The binder covered a mixed surface on the damage-inducible protein DinB from Solitalea: a helical patch rich in histidine and threonine, a glycine-containing loop beside it, and a flank of leucine, tyrosine and glutamate. The binder was a 66-residue, three-helix miniprotein. All structures and binding outcomes described here were predicted by computer, and none was measured.

Target sequence: MDILHHQYDLVKDSRQVVLHYCSAMTDEHFNVPVNNFGRGSIKTTLLHVCNTYLYWLSQFALNKEETFYQPDDINSVVDLTACFLKADEVVVEFLNAFKDPEEIITGYVSLYETNYDFGVLKLFTHVITHEFHHKGQVMSMGRILGYTPPDADILRF

Starting binder: SEELRRRVFAVAQIFVDDWGPGVLASEVKYNVPQNLGLGPEDYDAADLEAMFDDVWADVRRAHRAQ

The predicted pose of the binder on its target:
Amino acid sequence: MDILHHQYDLVKDSRQVVLHYCSAMTDEHFNVPVNNFGRGSIKTTLLHVCNTYLYWLSQFALNKEETFYQPDDINSVVDLTACFLKADEVVVEFLNAFKDPEEIITGYVSLYETNYDFGVLKLFTHVITHEFHHKGQVMSMGRILGYTPPDADILRF
Amino acid sequence: SEELRRRVFAVAQIFVDDWGPGVLASEVKYNVPQNLGLGPEDYDAADLEAMFDDVWADVRRAHRAQ
Repeated sequence: MDILHHQYDLVKDSRQVVLHYCSAMTDEHFNVPVNNFGRGSIKTTLLHVCNTYLYWLSQFALNKEETFYQPDDINSVVDLTACFLKADEVVVEFLNAFKDPEEIITGYVSLYETNYDFGVLKLFTHVITHEFHHKGQVMSMGRILGYTPPDADILRF
Repeated sequence: SEELRRRVFAVAQIFVDDWGPGVLASEVKYNVPQNLGLGPEDYDAADLEAMFDDVWADVRRAHRAQ
């Protein structure tokens, strides 16, 4: 099995802890923005994680026209889970299309309105670590809202 | 207003800085009223959307220069 596929399985395992944690929250807490460092809510932050997988691996790397998820279409963690299942399909497609981690992909970056070159390993590493960056924010938001965060690390005891 | 526009620009810049260059305009636009403490009664939705689109063009120009 490709080592990067296995690494992503570990990321997914950690994500399930986060999604389960969020599933116990009230709708109000799931949707409310949490102070200044949380520019979004728990919902919009997790949805951004999902859209970031789609943006970099599907639209940028696989050169697909993507339709991204919008917050108003997401009513619960169940809807987020479906969004992440789509992201999982995109990750698998990306890893199957690009077998050489040193291969360079040229793609369009809409914010800068120009093309950029990024390595396959760099793109993959970016999106999985980006998820963990925002996971930390989500766990902090949850604690502020009164929900004790579980251990969501890769190594859990 | 010009003050509101300045605040919208500041929030949009924060999202680009925090959420990265892959952030979607729609993601930033959705979060602007909440970050400014604005409920639906505090603004005209069409006016804010037009203001945001103009602001976003400025954000993109600022980042192209980098």

Each design was compared with the parent sequence, meaning the best one found up to that point. Substitutions always refer to the binder.

The first design made Pro33Ile in helix 2, where the proline had no lasting contact with the target. Predicted affinity went up, and this became the parent sequence. Isoleucine made no lasting contact either, but the binder's Asp18 gained a hydrogen bond to target Gln137, while its Tyr30 lost one to target Asp72. Proline lacks a backbone amide hydrogen, so replacing it may have steadied the helix.

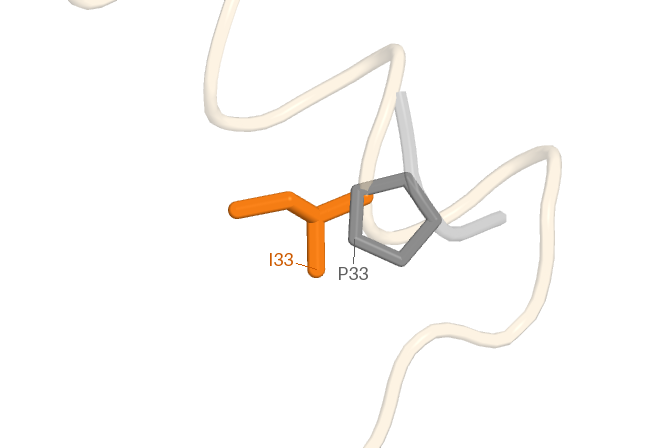
Pro33Ile, with the old side chain gray and the new one orange; target residues, blue in the close-ups, are too distant to appear here. In every panel, a dashed line is a polar contact in that particular model; the discussion ignores those that don't recur across predictions.

Next came Ile14Leu, Val16Ile, Ser26Tyr and Gln34Ile. The old residues touched, respectively, the target's Phe37 and Gly38, Leu111, Gln70, and Asn31 and Pro33. Where these substitutions were made, modelled affinity fell sharply. Tyr26 reached target Phe68, but Leu14 lost its hold on the loop and Ile34 could not keep the hydrogen bond to target Asn31's backbone. Either loss may have mattered.

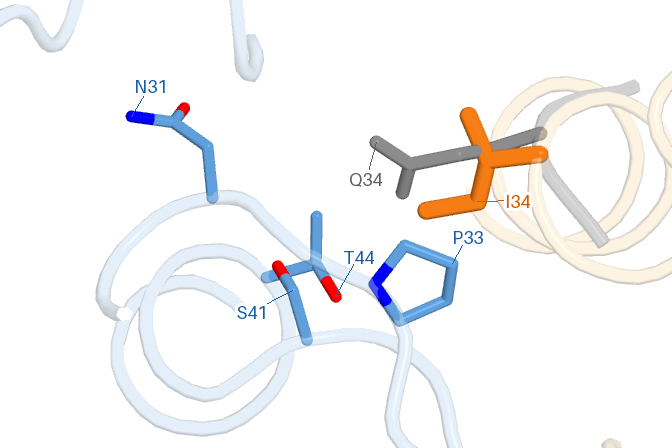
Gln34Ile with target Asn31, Pro33, Ser41 and Thr44.

Val23Ile lengthened a loop residue resting against target His48. The variant was expected to bind about as tightly as the parent sequence, which was retained. Isoleucine met the same histidine, so its extra carbon apparently added little.

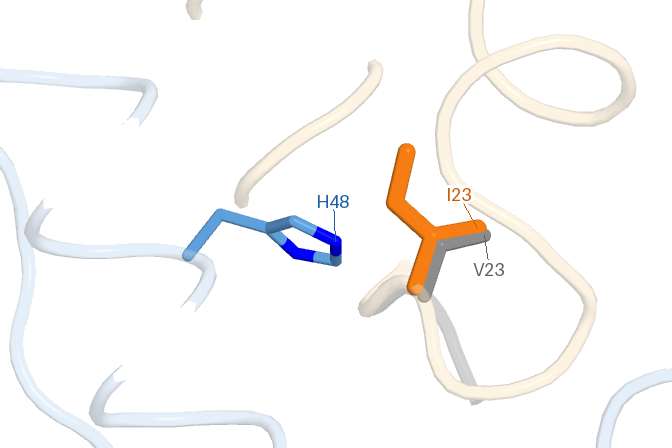
Val23Ile with target His48.

Another design combined Phe15His, Trp19Ala, Glu27His and Arg60Tyr. Phe15 lay along target residues Gly38 to Gly40, and Trp19 against Thr44, Thr45, His48 and His134. Glu27 hydrogen-bonded to target His48 and Asn51, and Arg60 formed a salt bridge with Glu113. With these changes, predicted engagement was severely impaired. The binder could not be placed reliably, probably because aromatic and charged anchors were removed together.

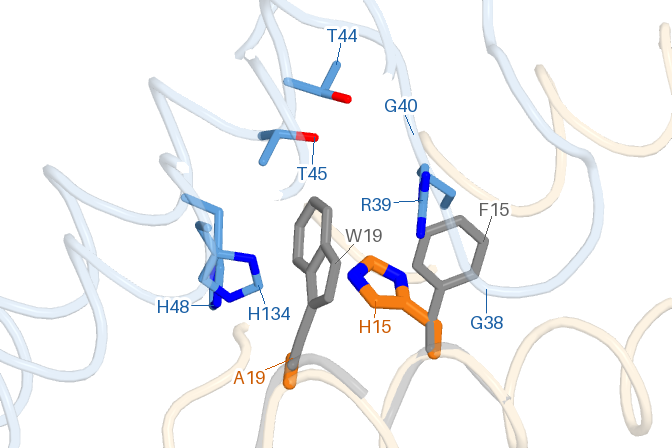
Trp19Ala and Phe15His laid onto the parent's pose, with target Gly38 to Gly40, Thr44, Thr45, His48 and His134.

Ala62Arg altered a helix 3 position with no stable target contact. Computed affinity was essentially flat, and the substitution was not kept. Neighbouring His63 regained contact with target Leu111 and Tyr112, but the arginine found no partner.

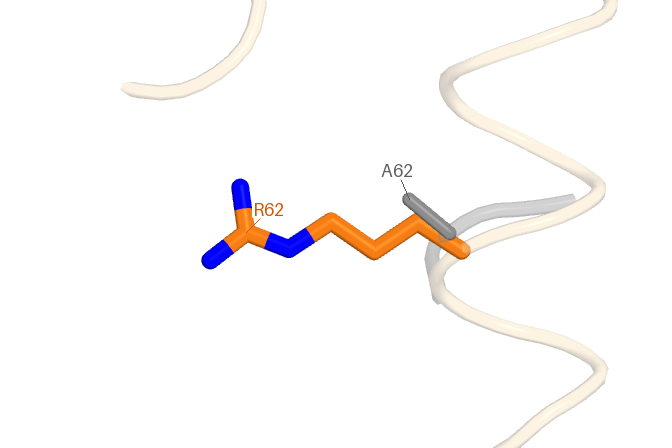
Ala62Arg, with no target residue near enough to draw.

Ile14Leu and Trp19Gln changed residues touching the target's glycine loop and histidine patch. They came with Asn35Thr, at a residue grazing target Pro33 and Arg39, and Arg64Lys, at one paired with target Glu113. Here, predicted affinity dropped steeply. No dependable binding arrangement emerged. Losing the broad tryptophan ring was a plausible cause, though it was not tested alone.

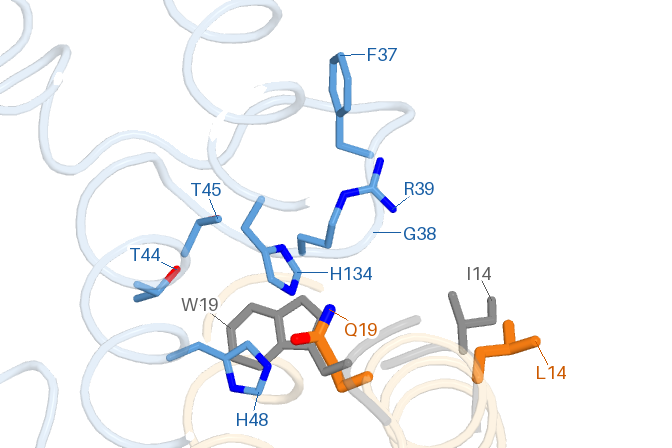
Trp19Gln and Ile14Leu with target Phe37 to Arg39, Thr44, Thr45, His48 and His134.

Ala25His in helix 2 was joined by Ala46Glu and Val55Phe in helix 3, all at positions without persistent target contacts. This variant was expected to bind more tightly, and it became the parent sequence. His25 only brushed target Leu111. The binder's Arg60 and His63 gained contact with target Tyr112, and His63 hydrogen-bonded to Tyr116, while Arg64 lost its salt bridge. Helix 3 may have settled differently, but no single substitution could be credited.

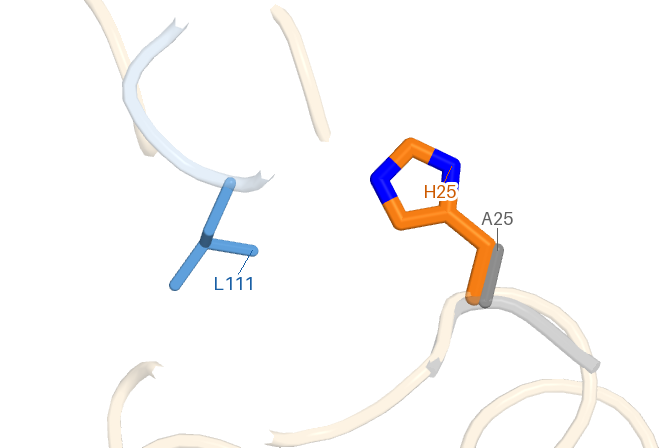
Ala25His with target Leu111.

Leu36Ile exchanged isomers at a helix 2 position that did not consistently reach the target. Engagement was predicted to be roughly preserved, and the parent sequence stood. Isoleucine formed no lasting contact either, which probably explained the indifference.

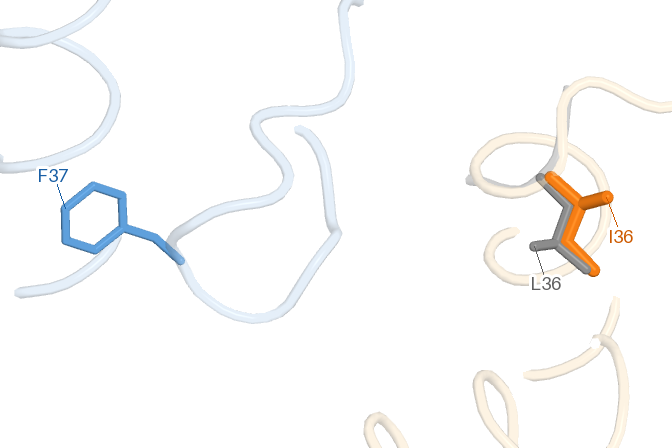
Leu36Ile with target Phe37.

Tyr30Glu replaced a helix 2 ring lying against target Thr44 and Pro71. Computed affinity was far down. Glutamate kept only the proline contact, and the binder's Asp18 lost a salt bridge to target Arg39. The ring probably supplied coverage that a slimmer side chain could not, and nearby target Asp72 may have repelled the new charge.

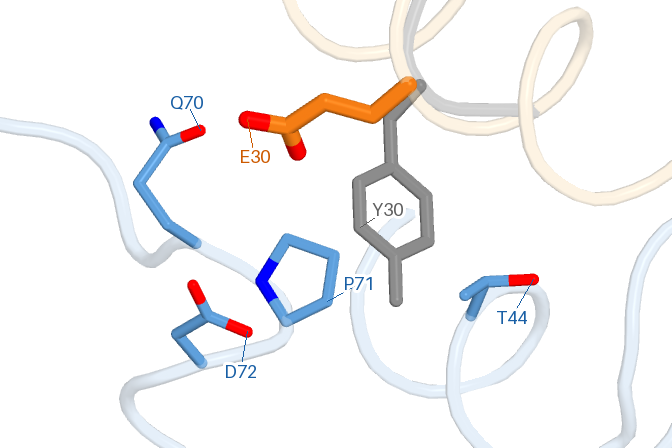
Tyr30Glu with target Thr44, Gln70, Pro71 and Asp72.

Phe15Tyr added a hydroxyl to the helix 1 ring covering target Gly38 to Gly40. With it, predicted affinity declined. Tyrosine hydrogen-bonded to the backbone of target Arg39 and Gly40, but the Gly38 contact disappeared, as did Asp18's salt bridge and Trp19's backbone hydrogen bond to target His48. The new bonds seemingly came at the expense of the surrounding fit.

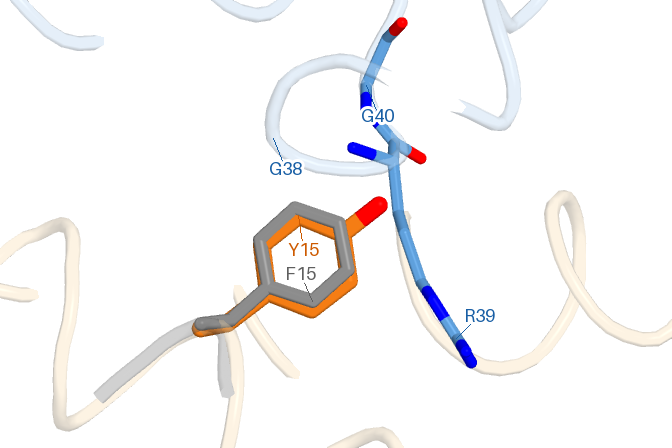
Phe15Tyr with target Gly38, Arg39 and Gly40.

Val23Ile returned alongside Asn35Ser, Met51Ile and Trp56Val. Val23 touched target His48, Asn35 hydrogen-bonded to target Arg39's backbone, Met51 had no regular contact, and Trp56 leaned on target Leu111. Tighter binding was expected, and all four substitutions entered the parent sequence. The new residues made faint contacts at most, but the binder's Arg60 gained hydrogen bonds to the backbone of target Ser110 and Leu111. Removing the bulky tryptophan may have allowed this, although its effect was not isolated.

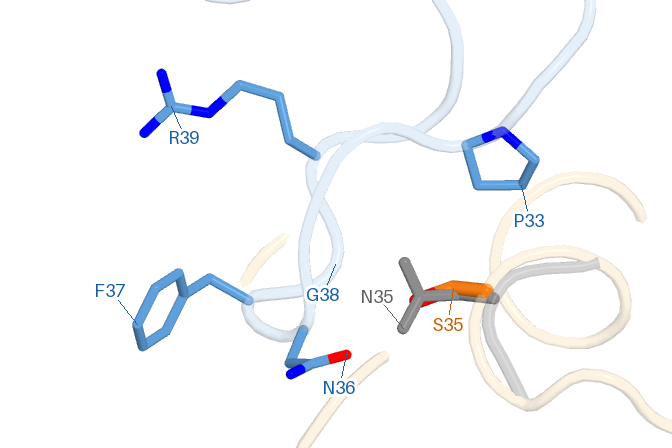
Asn35Ser with target Pro33 and Asn36 to Arg39.

Trp19Met, at the residue spanning the histidine patch, was combined with Ile33Val, Ile51Met and Phe52Tyr, none at a steady contact. Modelled engagement was greatly impaired. Methionine held only target His48, giving up Thr44, Thr45 and His134. A flexible chain was probably a poor substitute for the flat indole ring, though the other changes could have contributed.

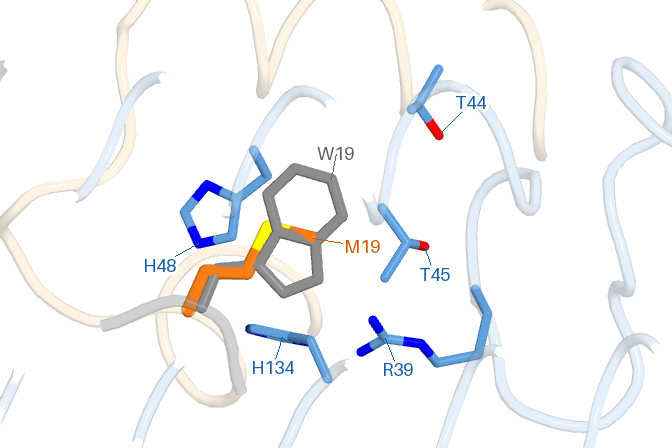
Trp19Met with target Arg39, Thr44, Thr45, His48 and His134.

Phe15Asp, Leu24Met, Gln34Tyr and Arg60Asn followed. The old residues met, in order, the target's glycine loop, Asn51 and Phe68, Pro33, and Ser110, Leu111 and Glu113. Predicted affinity was much lower. The binder's position became uncertain, plausibly because aspartate could not cover the loop and asparagine lacked arginine's reach and charge.

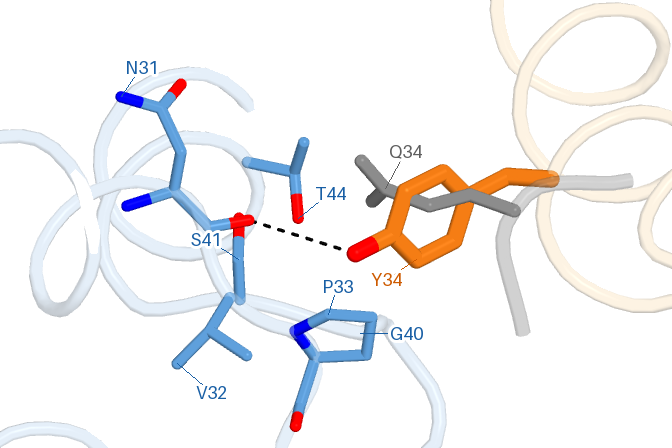
Gln34Tyr with target Asn31 to Pro33, Gly40, Ser41 and Thr44.

The next design carried Ile14Tyr, Phe15Asn and His63Trp. Ile14 touched target Phe37, Phe15 covered the adjoining loop, and His63 met target Tyr112 and Tyr116. Where these were introduced, computed affinity sank heavily. Tyr14 spread along the loop and hydrogen-bonded to target Arg39, but Asn15 scarcely reached Gly38, and Trp63 lost the hydrogen bond to Tyr116. A ring at position 14 apparently could not offset these losses.

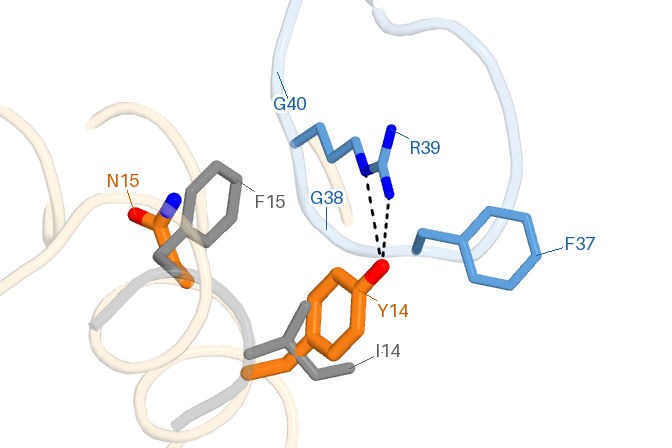
Ile14Tyr and Phe15Asn with target Phe37 to Gly40.

Phe15Trp enlarged the ring on the loop, Asp18Thr replaced a hydrogen-bond partner of target His133 and Gln137, and Arg60Met replaced the partner of target Glu113. Much weaker binding was expected. The binder shifted, and although Trp15 still covered the loop, the polar bonds from positions 18 and 60 were gone. Their loss was a likely contributor, as was the larger ring.

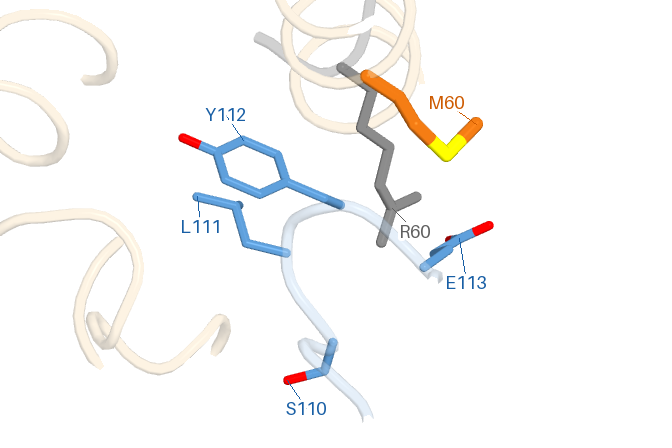
Arg60Met with target Ser110, Leu111, Tyr112 and Glu113.

Pro21Trp changed a loop residue that rested on target Tyr112. Engagement was predicted to suffer badly. Tryptophan additionally reached the target's Trp56, Tyr116 and Phe118, while the binder's Ser26 lost its hydrogen bond to target Gln70. The richer contacts did not explain the outcome; perhaps the loop needed proline's rigidity.

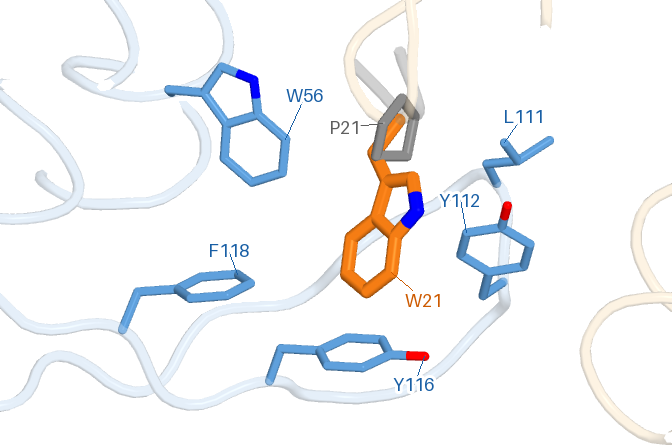
Pro21Trp with target Trp56, Leu111, Tyr112, Tyr116 and Phe118.

The best design carried Val23Ile, Ala25His, Pro33Ile, Asn35Ser, Ala46Glu, Met51Ile, Val55Phe and Trp56Val. It had a confidently modelled interface and was predicted to bind far better than the starting binder.

Final binder: SEELRRRVFAVAQIFVDDWGPGILHSEVKYNVIQSLGLGPEDYDAEDLEAIFDDFVADVRRAHRAQ

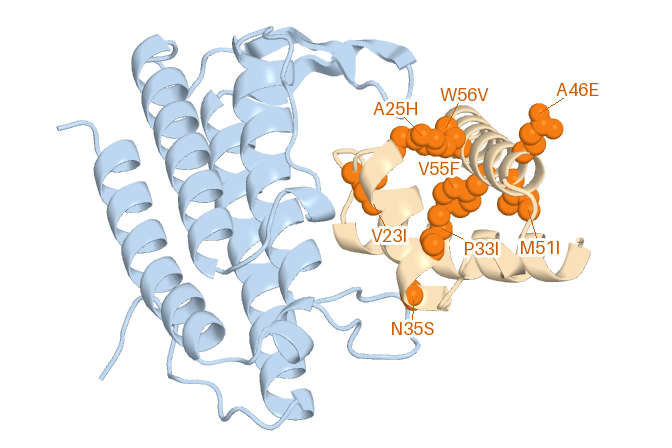
The final complex, with the target pale blue, the binder pale orange and side chains that differ from the start as orange spheres.

The predictions favored a binder with phenylalanine at 15 over the target's glycine loop, tyrosine at 30 against target Thr44 and Pro71, and proline at 21 beside target Tyr112, each supported by a single substitution. Combined substitutions also pointed to tryptophan at 19 on the histidine patch and arginine at 60 beside target Glu113. Ile14 and Leu24 supplied further nonpolar contact, while Asp18, Ser26, Glu27, Asn31 and His63 provided hydrogen bonds. The models disfavored shrinking the aromatic anchors, placing an acid at 30, or adding bulk at 15 or 21 merely to gain new interactions. Predicted gains came from changes at the margins of the interface or away from it, with those anchors left intact.